User: The target is a type II toxin-antitoxin system HicA family toxin from Methanomicrobiales: MPKLPVVSSSDIVRVLEKLGYSFVHQRGSHIKMVKETDNKRHMIIIPLRKEQTRPTLNNILNDIANHNDITKEDLVALFR

The starting antibody Fv, numbered sequentially along each chain, is: VH: EVTLKESGPALVKPTQTLTLTCTFSGFGLSISRVVVGWIRQPPGKALEWLANIFAFNWKDYNPSLKNRLTISKDTSKNQVVLTMTNMDPVDTATYYCARLYNFKLDVWGQGTMVTVSS VL: DIQMTQSPSSLSASVGDRVTITCLASEDIDIVVAWYQQKPGKAPKLLIYAADTLESGVPSRFSGSGSGTDYTLTISSLQPEDFATYYCQQLYDPPYTFGGGTKVEIK

Folding the sequences together gives this model.
Amino acid sequence: MPKLPVVSSSDIVRVLEKLGYSFVHQRGSHIKMVKETDNKRHMIIIPLRKEQTRPTLNNILNDIANHNDITKEDLVALFR
Amino acid sequence: EVTLKESGPALVKPTQTLTLTCTFSGFGLSISRVVVGWIRQPPGKALEWLANIFAFNWKDYNPSLKNRLTISKDTSKNQVVLTMTNMDPVDTATYYCARLYNFKLDVWGQGTMVTVSS
Amino acid sequence: DIQMTQSPSSLSASVGDRVTITCLASEDIDIVVAWYQQKPGKAPKLLIYAADTLESGVPSRFSGSGSGTDYTLTISSLQPEDFATYYCQQLYDPPYTFGGGTKVEIK
């Protein structure tokens, strides 16, 4: 298991855009990003944080990796 | 690079409906992915937020103006359209459109001055 | 509605001075605040978002800080080109209100 990086919400937004997600909405301190492909849709909610908590980040990364058919290790490398 | 430009009438009579258009240009940018806000500024006064349109037609309106405002996208023209009914001299202002992205209004149009008078 | 009380409404300072502008939100806005610079006859320009994050291309003499209800824009060493009006904006809940503005004048 790769070590979880220390990342901000802006870091997550940048990586999601590389994976084909778009910013679609915001309310309060949360943003929604959506990726649509061939009859599939994945929405993810990202809290605004300078440093994401480890449980929150781990859940976000697992969700992204599963939906995009990439390993968590490869996903973590995109934050470098 | 995304740019925005407002267009519409410079002069509107009281009670008329104002229609403003925000036109986009930029590489690889689809209007469906662009989130736009409208902001106005009366001469010499502070900025006032009016409305946002998000991806997939989600919308927020300033509640003080909610029954007067309609915001929509025209995807065939890469435009966002704002309509404001029942104009009054107090609505005289410069009207801006701006891109909303990740908790910021980062790209602004130049603004268009709208005067409401008899 | 969330009110943004910006102070001072105007100030005069010399080139090289440290300038501080504050915004008080009527309720917790969880760092969802942006700061803009506006010169006469021009559209606002984004300086800072998420309370303390500097927008790309903005000089490092600009900084932001704060949490909860209290937020601050600081210009560490005022330059002649910094003569402008500054606005804060909360983007937490609609209506997305702006502060009343701070006009910065060079002595």

Advisor: All structures and binding outcomes here come from computed models of the complex, not from measurements.

User: Is VH F54W+F103Y bad news for binding?

Advisor: Yes, it is predicted to be very bad news. VH F54 in CDR-H2 starts against target V24 and H25, while VH F103 in CDR-H3 nestles among Q26, S29, H30, I31 and L48. The variant cannot be placed reliably, and neither swap can be blamed alone.

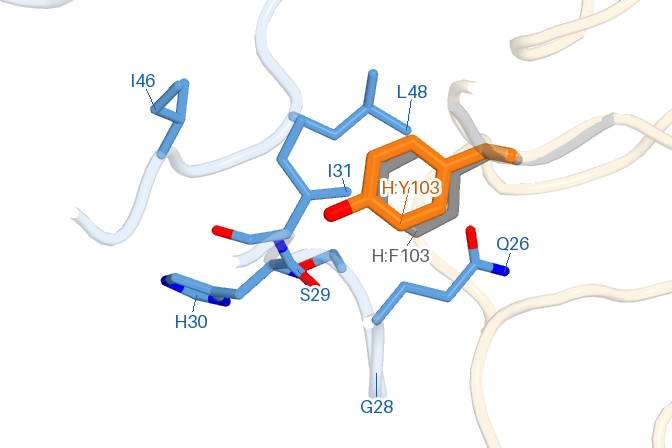
VH F103Y overlaid on the starting pose, with the old side chain gray, the new one orange and target residues, including Q26, I31 and L48, blue. Only one of the repeated predictions is pictured each time, with dashes for its possible hydrogen bonds; the text goes by what most predictions agree on, which may be fewer bonds.

User: Does VH A55L reduce affinity?

Advisor: Yes, predicted affinity falls sharply. VH A55 lies against target V24, their backbones hydrogen-bonded. Leucine may crowd this close approach, though no dependable model emerges to show it.

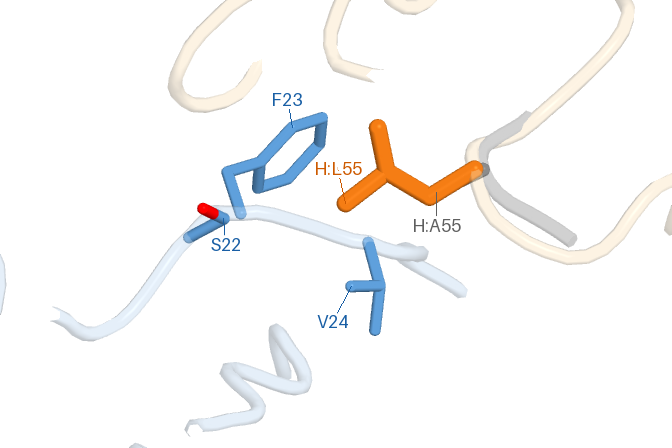
VH A55L overlaid on the starting pose, beside target S22, F23 and V24.

User: Does VH Y101V + VL Y49R outperform the start?

Advisor: No, it is predicted to underperform badly. VH Y101 hydrogen-bonds to target E17 and rests on F23, whereas the framework residue VL Y49 only grazes target S10. Valine lacks tyrosine's reach and hydroxyl, but with paired swaps and no trustworthy structure, the cause stays open.

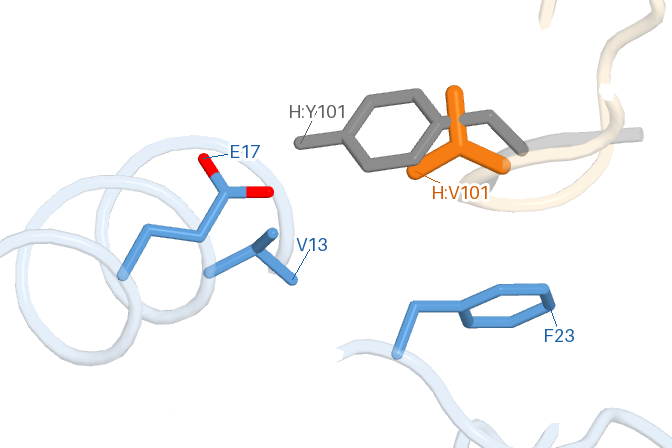
VH Y101V near target V13, E17 and F23.

User: Does VH F54K bind more poorly than the start?

Advisor: Yes, far more poorly in the predictions. A flexible, charged chain replaces the ring covering target V24 and H25. Losing that cover may matter, but the variant finds no convincing binding position.

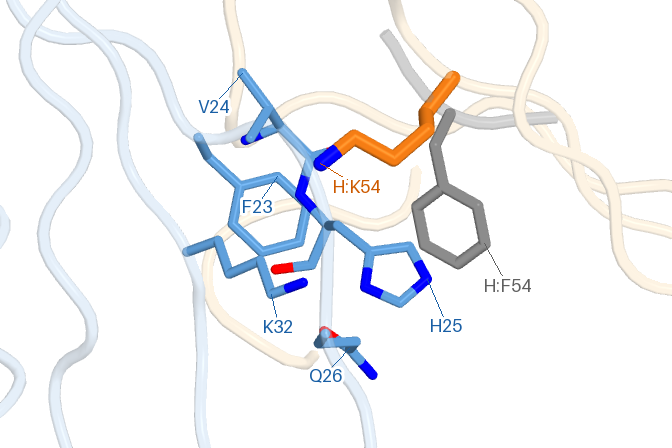
VH F54K overlaid on the starting pose, near target V24, H25 and K32.

User: Any binding penalty from VH N102V?

Advisor: None; it brings a predicted bonus. This CDR-H3 residue trades a hydrogen bond to target S10 for contact with F23 and I31, whose nonpolar side chains probably suit valine better. Nearby, VH F103 picks up target G28, while VH Y101 loses its packing against E17 but keeps the hydrogen bond. This variant becomes the working design.

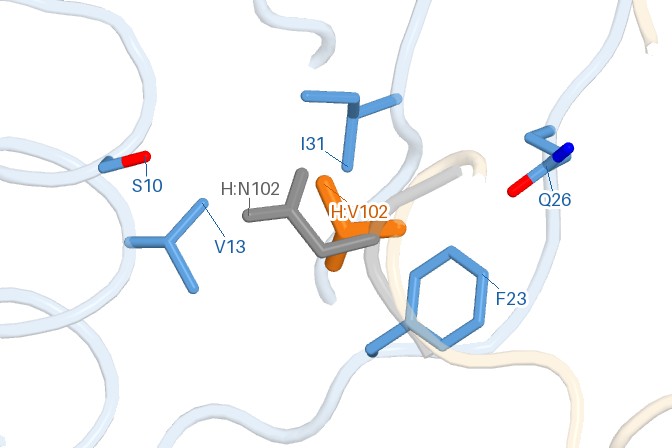
VH N102V among target S10, F23 and I31.

User: Is VL P94G bad news for the working design?

Advisor: No, the prediction is neither good nor bad. The CDR-L3 proline leans on target R27, and glycine makes no lasting contact, so that touch seems to contribute little. Proline stays.

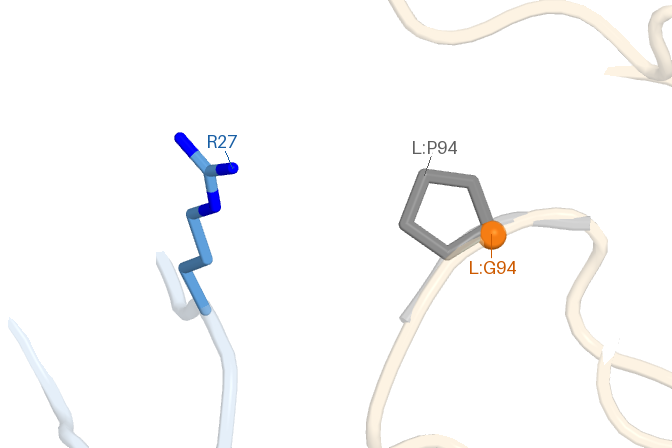
VL P94G beside target R27.

User: Does VH F103Y alone lower affinity?

Advisor: Yes, modelled affinity decreases. Tyrosine keeps most of phenylalanine's contacts and adds hydrogen bonds to the backbone of target G28 and H30, but stops packing against H30. Those bonds may not repay the cost of burying a hydroxyl, and phenylalanine remains.

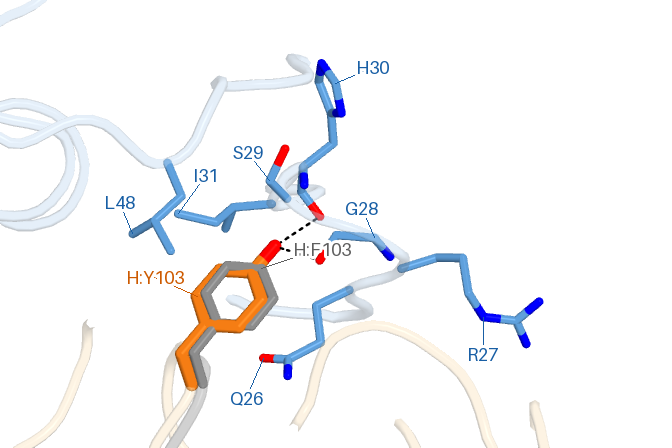
VH F103Y among target Q26, G28, H30, I31 and L48.

User: Does VH F54K, now with VH V102 present, outperform the working design?

Advisor: No, it is expected to underperform. Lysine touches target H25, as phenylalanine does, and also hydrogen-bonds to it. VL D93 gains a salt bridge to target R27 and VH Y101 settles back against E17, but VH A55 loses its backbone bond to target V24. That loss may outweigh the gains.

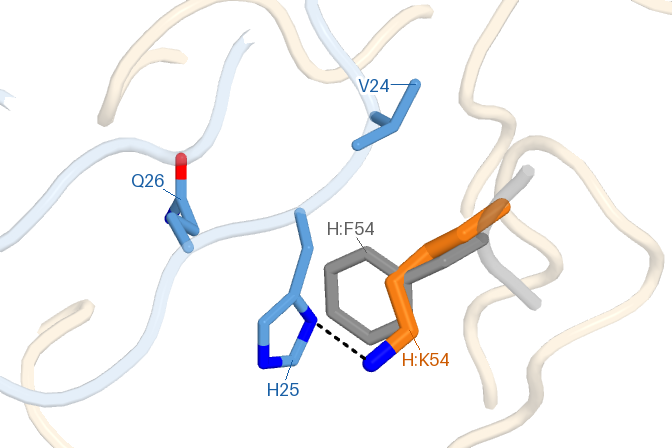
VH F54K beside target V24, H25 and Q26.

User: Is VH Y101T a poorer binder than the working design?

Advisor: Yes, computed binding is weaker. Threonine appears too short to reach target E17 or F23 as tyrosine does. VH L100 shifts from target Q26 to F23, VH V102 reaches V13, and the VL L91 backbone bonds to Q26. Meanwhile, VH A55 loses its backbone bond to target V24 and VH F56 leaves R41, suggesting that the tyrosine helps seat the wider interface.

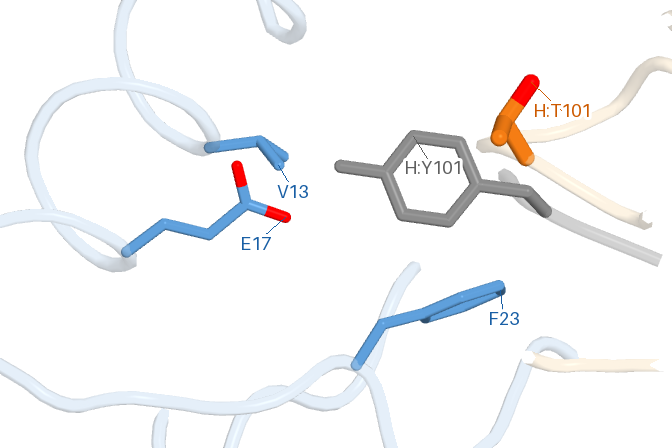
VH Y101T near target V13, E17 and F23.

User: Any penalty from VH F54I?

Advisor: Yes, a large predicted penalty. Phenylalanine rests on target H25, while the isoleucine variant yields no reliable complex. Hydrophobicity alone seems insufficient here, perhaps because a branched chain cannot mimic a flat ring.

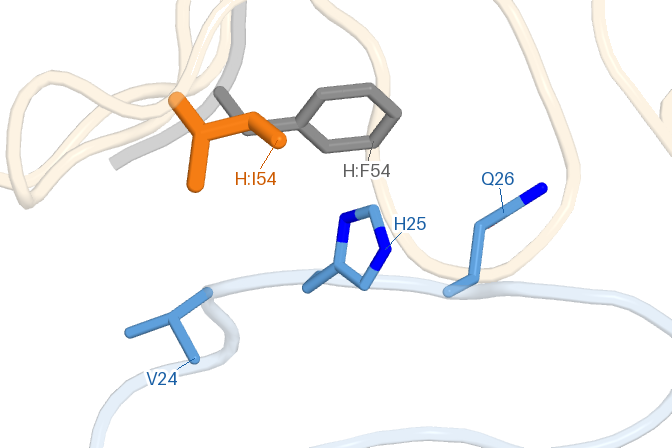
VH F54I beside target V24, H25 and Q26.

User: Is VH F54W + VL D93H bad news for binding?

Advisor: No, the models make it good news. Tryptophan's broader ring keeps target H25 and extends to Q26. In CDR-L3, histidine lies against target R27, which aspartate only brushes. These additions may outweigh the contacts lost between VH F56 and target R41 and between VH F103 and target G28. Both swaps enter the working design, though neither can take the credit alone.

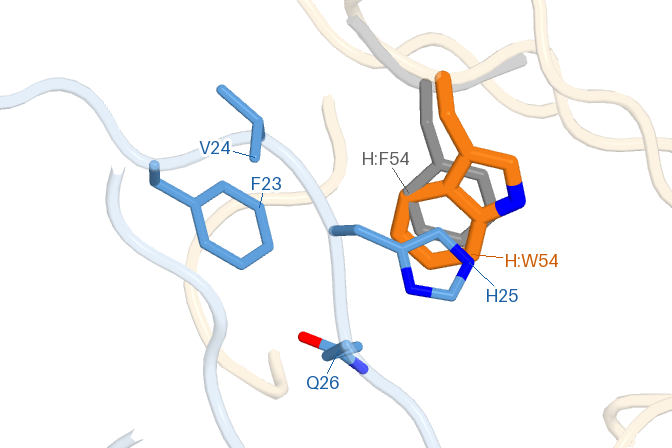
VH F54W alongside target F23, V24, H25 and Q26.

User: Does VH D60Y reduce affinity?

Advisor: Yes, affinity is predicted to drop. The CDR-H2 aspartate forms a salt bridge with target R27, whereas tyrosine touches and hydrogen-bonds to H25 instead. The charge pair appears to be worth more, and aspartate stays.

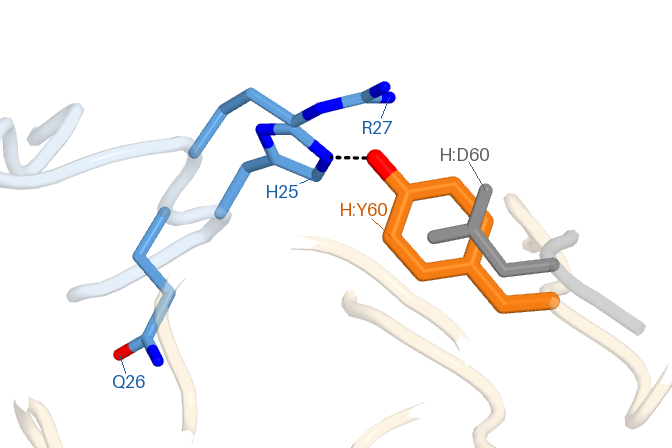
VH D60Y near target H25, Q26 and R27.

User: Does VH W58E outperform the working design?

Advisor: Yes, it comes out ahead in the predictions. VH W58 touches target H25 and K32 in the starting design but has no consistent partner by this stage. Glutamate rests against H25, and VH F56 regains target R41. A smaller polar residue may fit better than an idle ring, although no new salt bridge appears. The swap is carried forward.

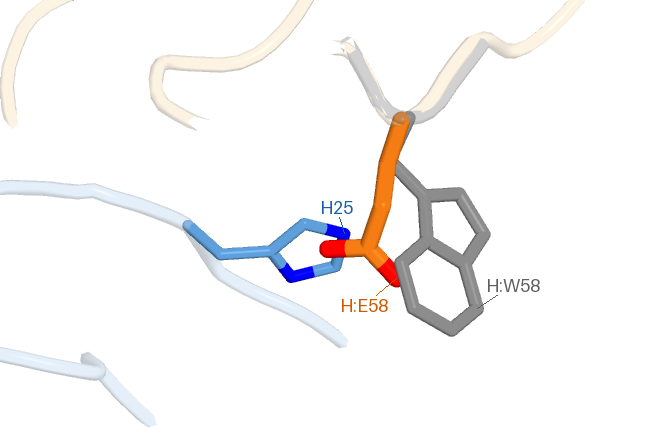
VH W58E beside target H25.

User: Does VH A55W bind more poorly than the working design?

Advisor: Yes, modelled binding is poorer. Tryptophan preserves alanine's packing and backbone bond with target V24 and adds contact with S22, so the contacts do not explain the decline. Alanine is retained.

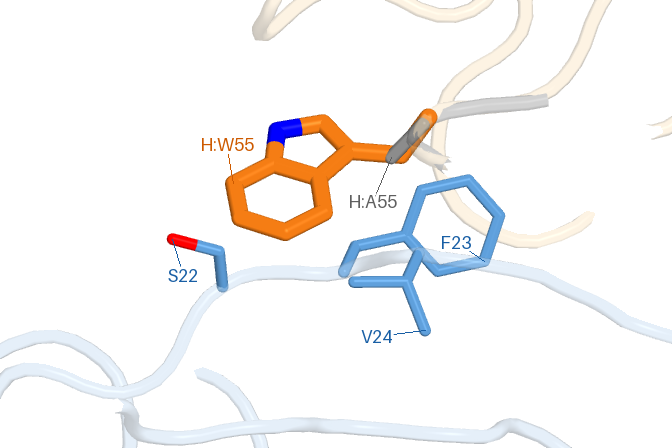
VH A55W beside target S22, F23 and V24.

User: Any binding penalty from VH F56E?

Advisor: None is predicted, and no bonus either. Phenylalanine spreads across target V24, V34, E36 and R41. Glutamate keeps V24 and forms salt bridges with K32 and R41, but sits near the negative E36. Repulsion and lost packing plausibly cancel the attraction, and the working design is unchanged.

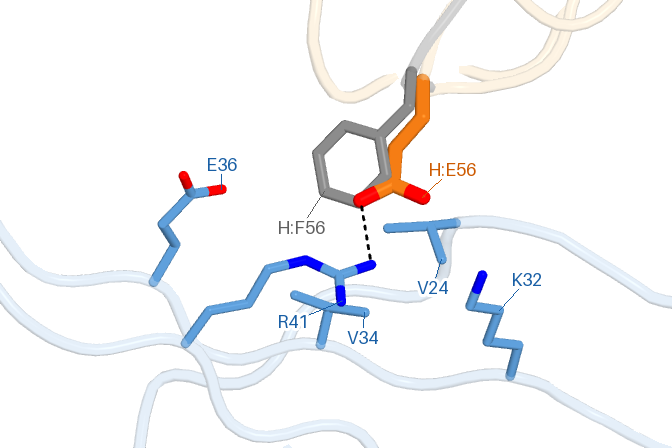
VH F56E among target V24, K32, V34, E36 and R41.

User: Which design is best overall?

Advisor: VH F54W+W58E+N102V + VL D93H is predicted to bind far better than the start, with moderate confidence in its interface. Its sequence is: VH: EVTLKESGPALVKPTQTLTLTCTFSGFGLSISRVVVGWIRQPPGKALEWLANIWAFNEKDYNPSLKNRLTISKDTSKNQVVLTMTNMDPVDTATYYCARLYVFKLDVWGQGTMVTVSS VL: DIQMTQSPSSLSASVGDRVTITCLASEDIDIVVAWYQQKPGKAPKLLIYAADTLESGVPSRFSGSGSGTDYTLTISSLQPEDFATYYCQQLYHPPYTFGGGTKVEIK

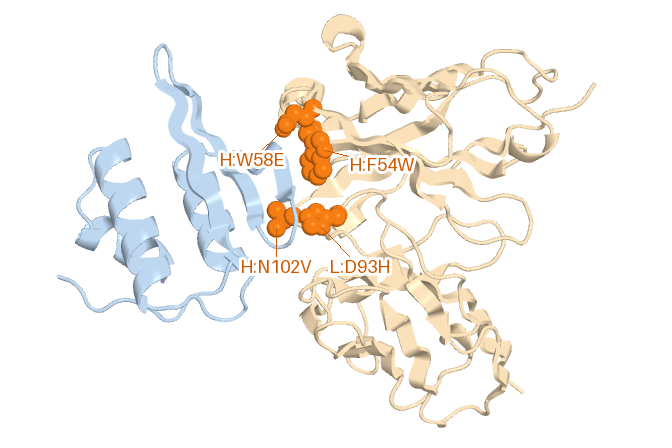
The whole final complex, with the target pale blue, the binder pale orange and side chains that differ from the start as orange spheres.

User: What does this target want from a binder?

Advisor: The predictions favor a largely hydrophobic CDR-H3: tyrosine at VH 101 reaching target E17 and F23, valine at VH 102 against F23 and I31, and phenylalanine at VH 103 between Q26, I31 and L48.

In CDR-H2, they favor an aromatic ring at VH 54 over target H25, a small alanine at VH 55 beside V24, glutamate over tryptophan at VH 58, and aspartate at VH 60 for R27. Tryptophan at VH 54 and histidine at VL 93 are supported only as a pair. VH 56 tolerates glutamate, and VL 94 tolerates glycine.

They disfavor lysine or isoleucine at VH 54, bulk at VH 55, tyrosine at VH 60 or VH 103, and a short side chain at VH 101. Extra hydrogen bonds do not by themselves improve predicted binding, particularly when existing packing, a backbone bond or a salt bridge is given up in exchange.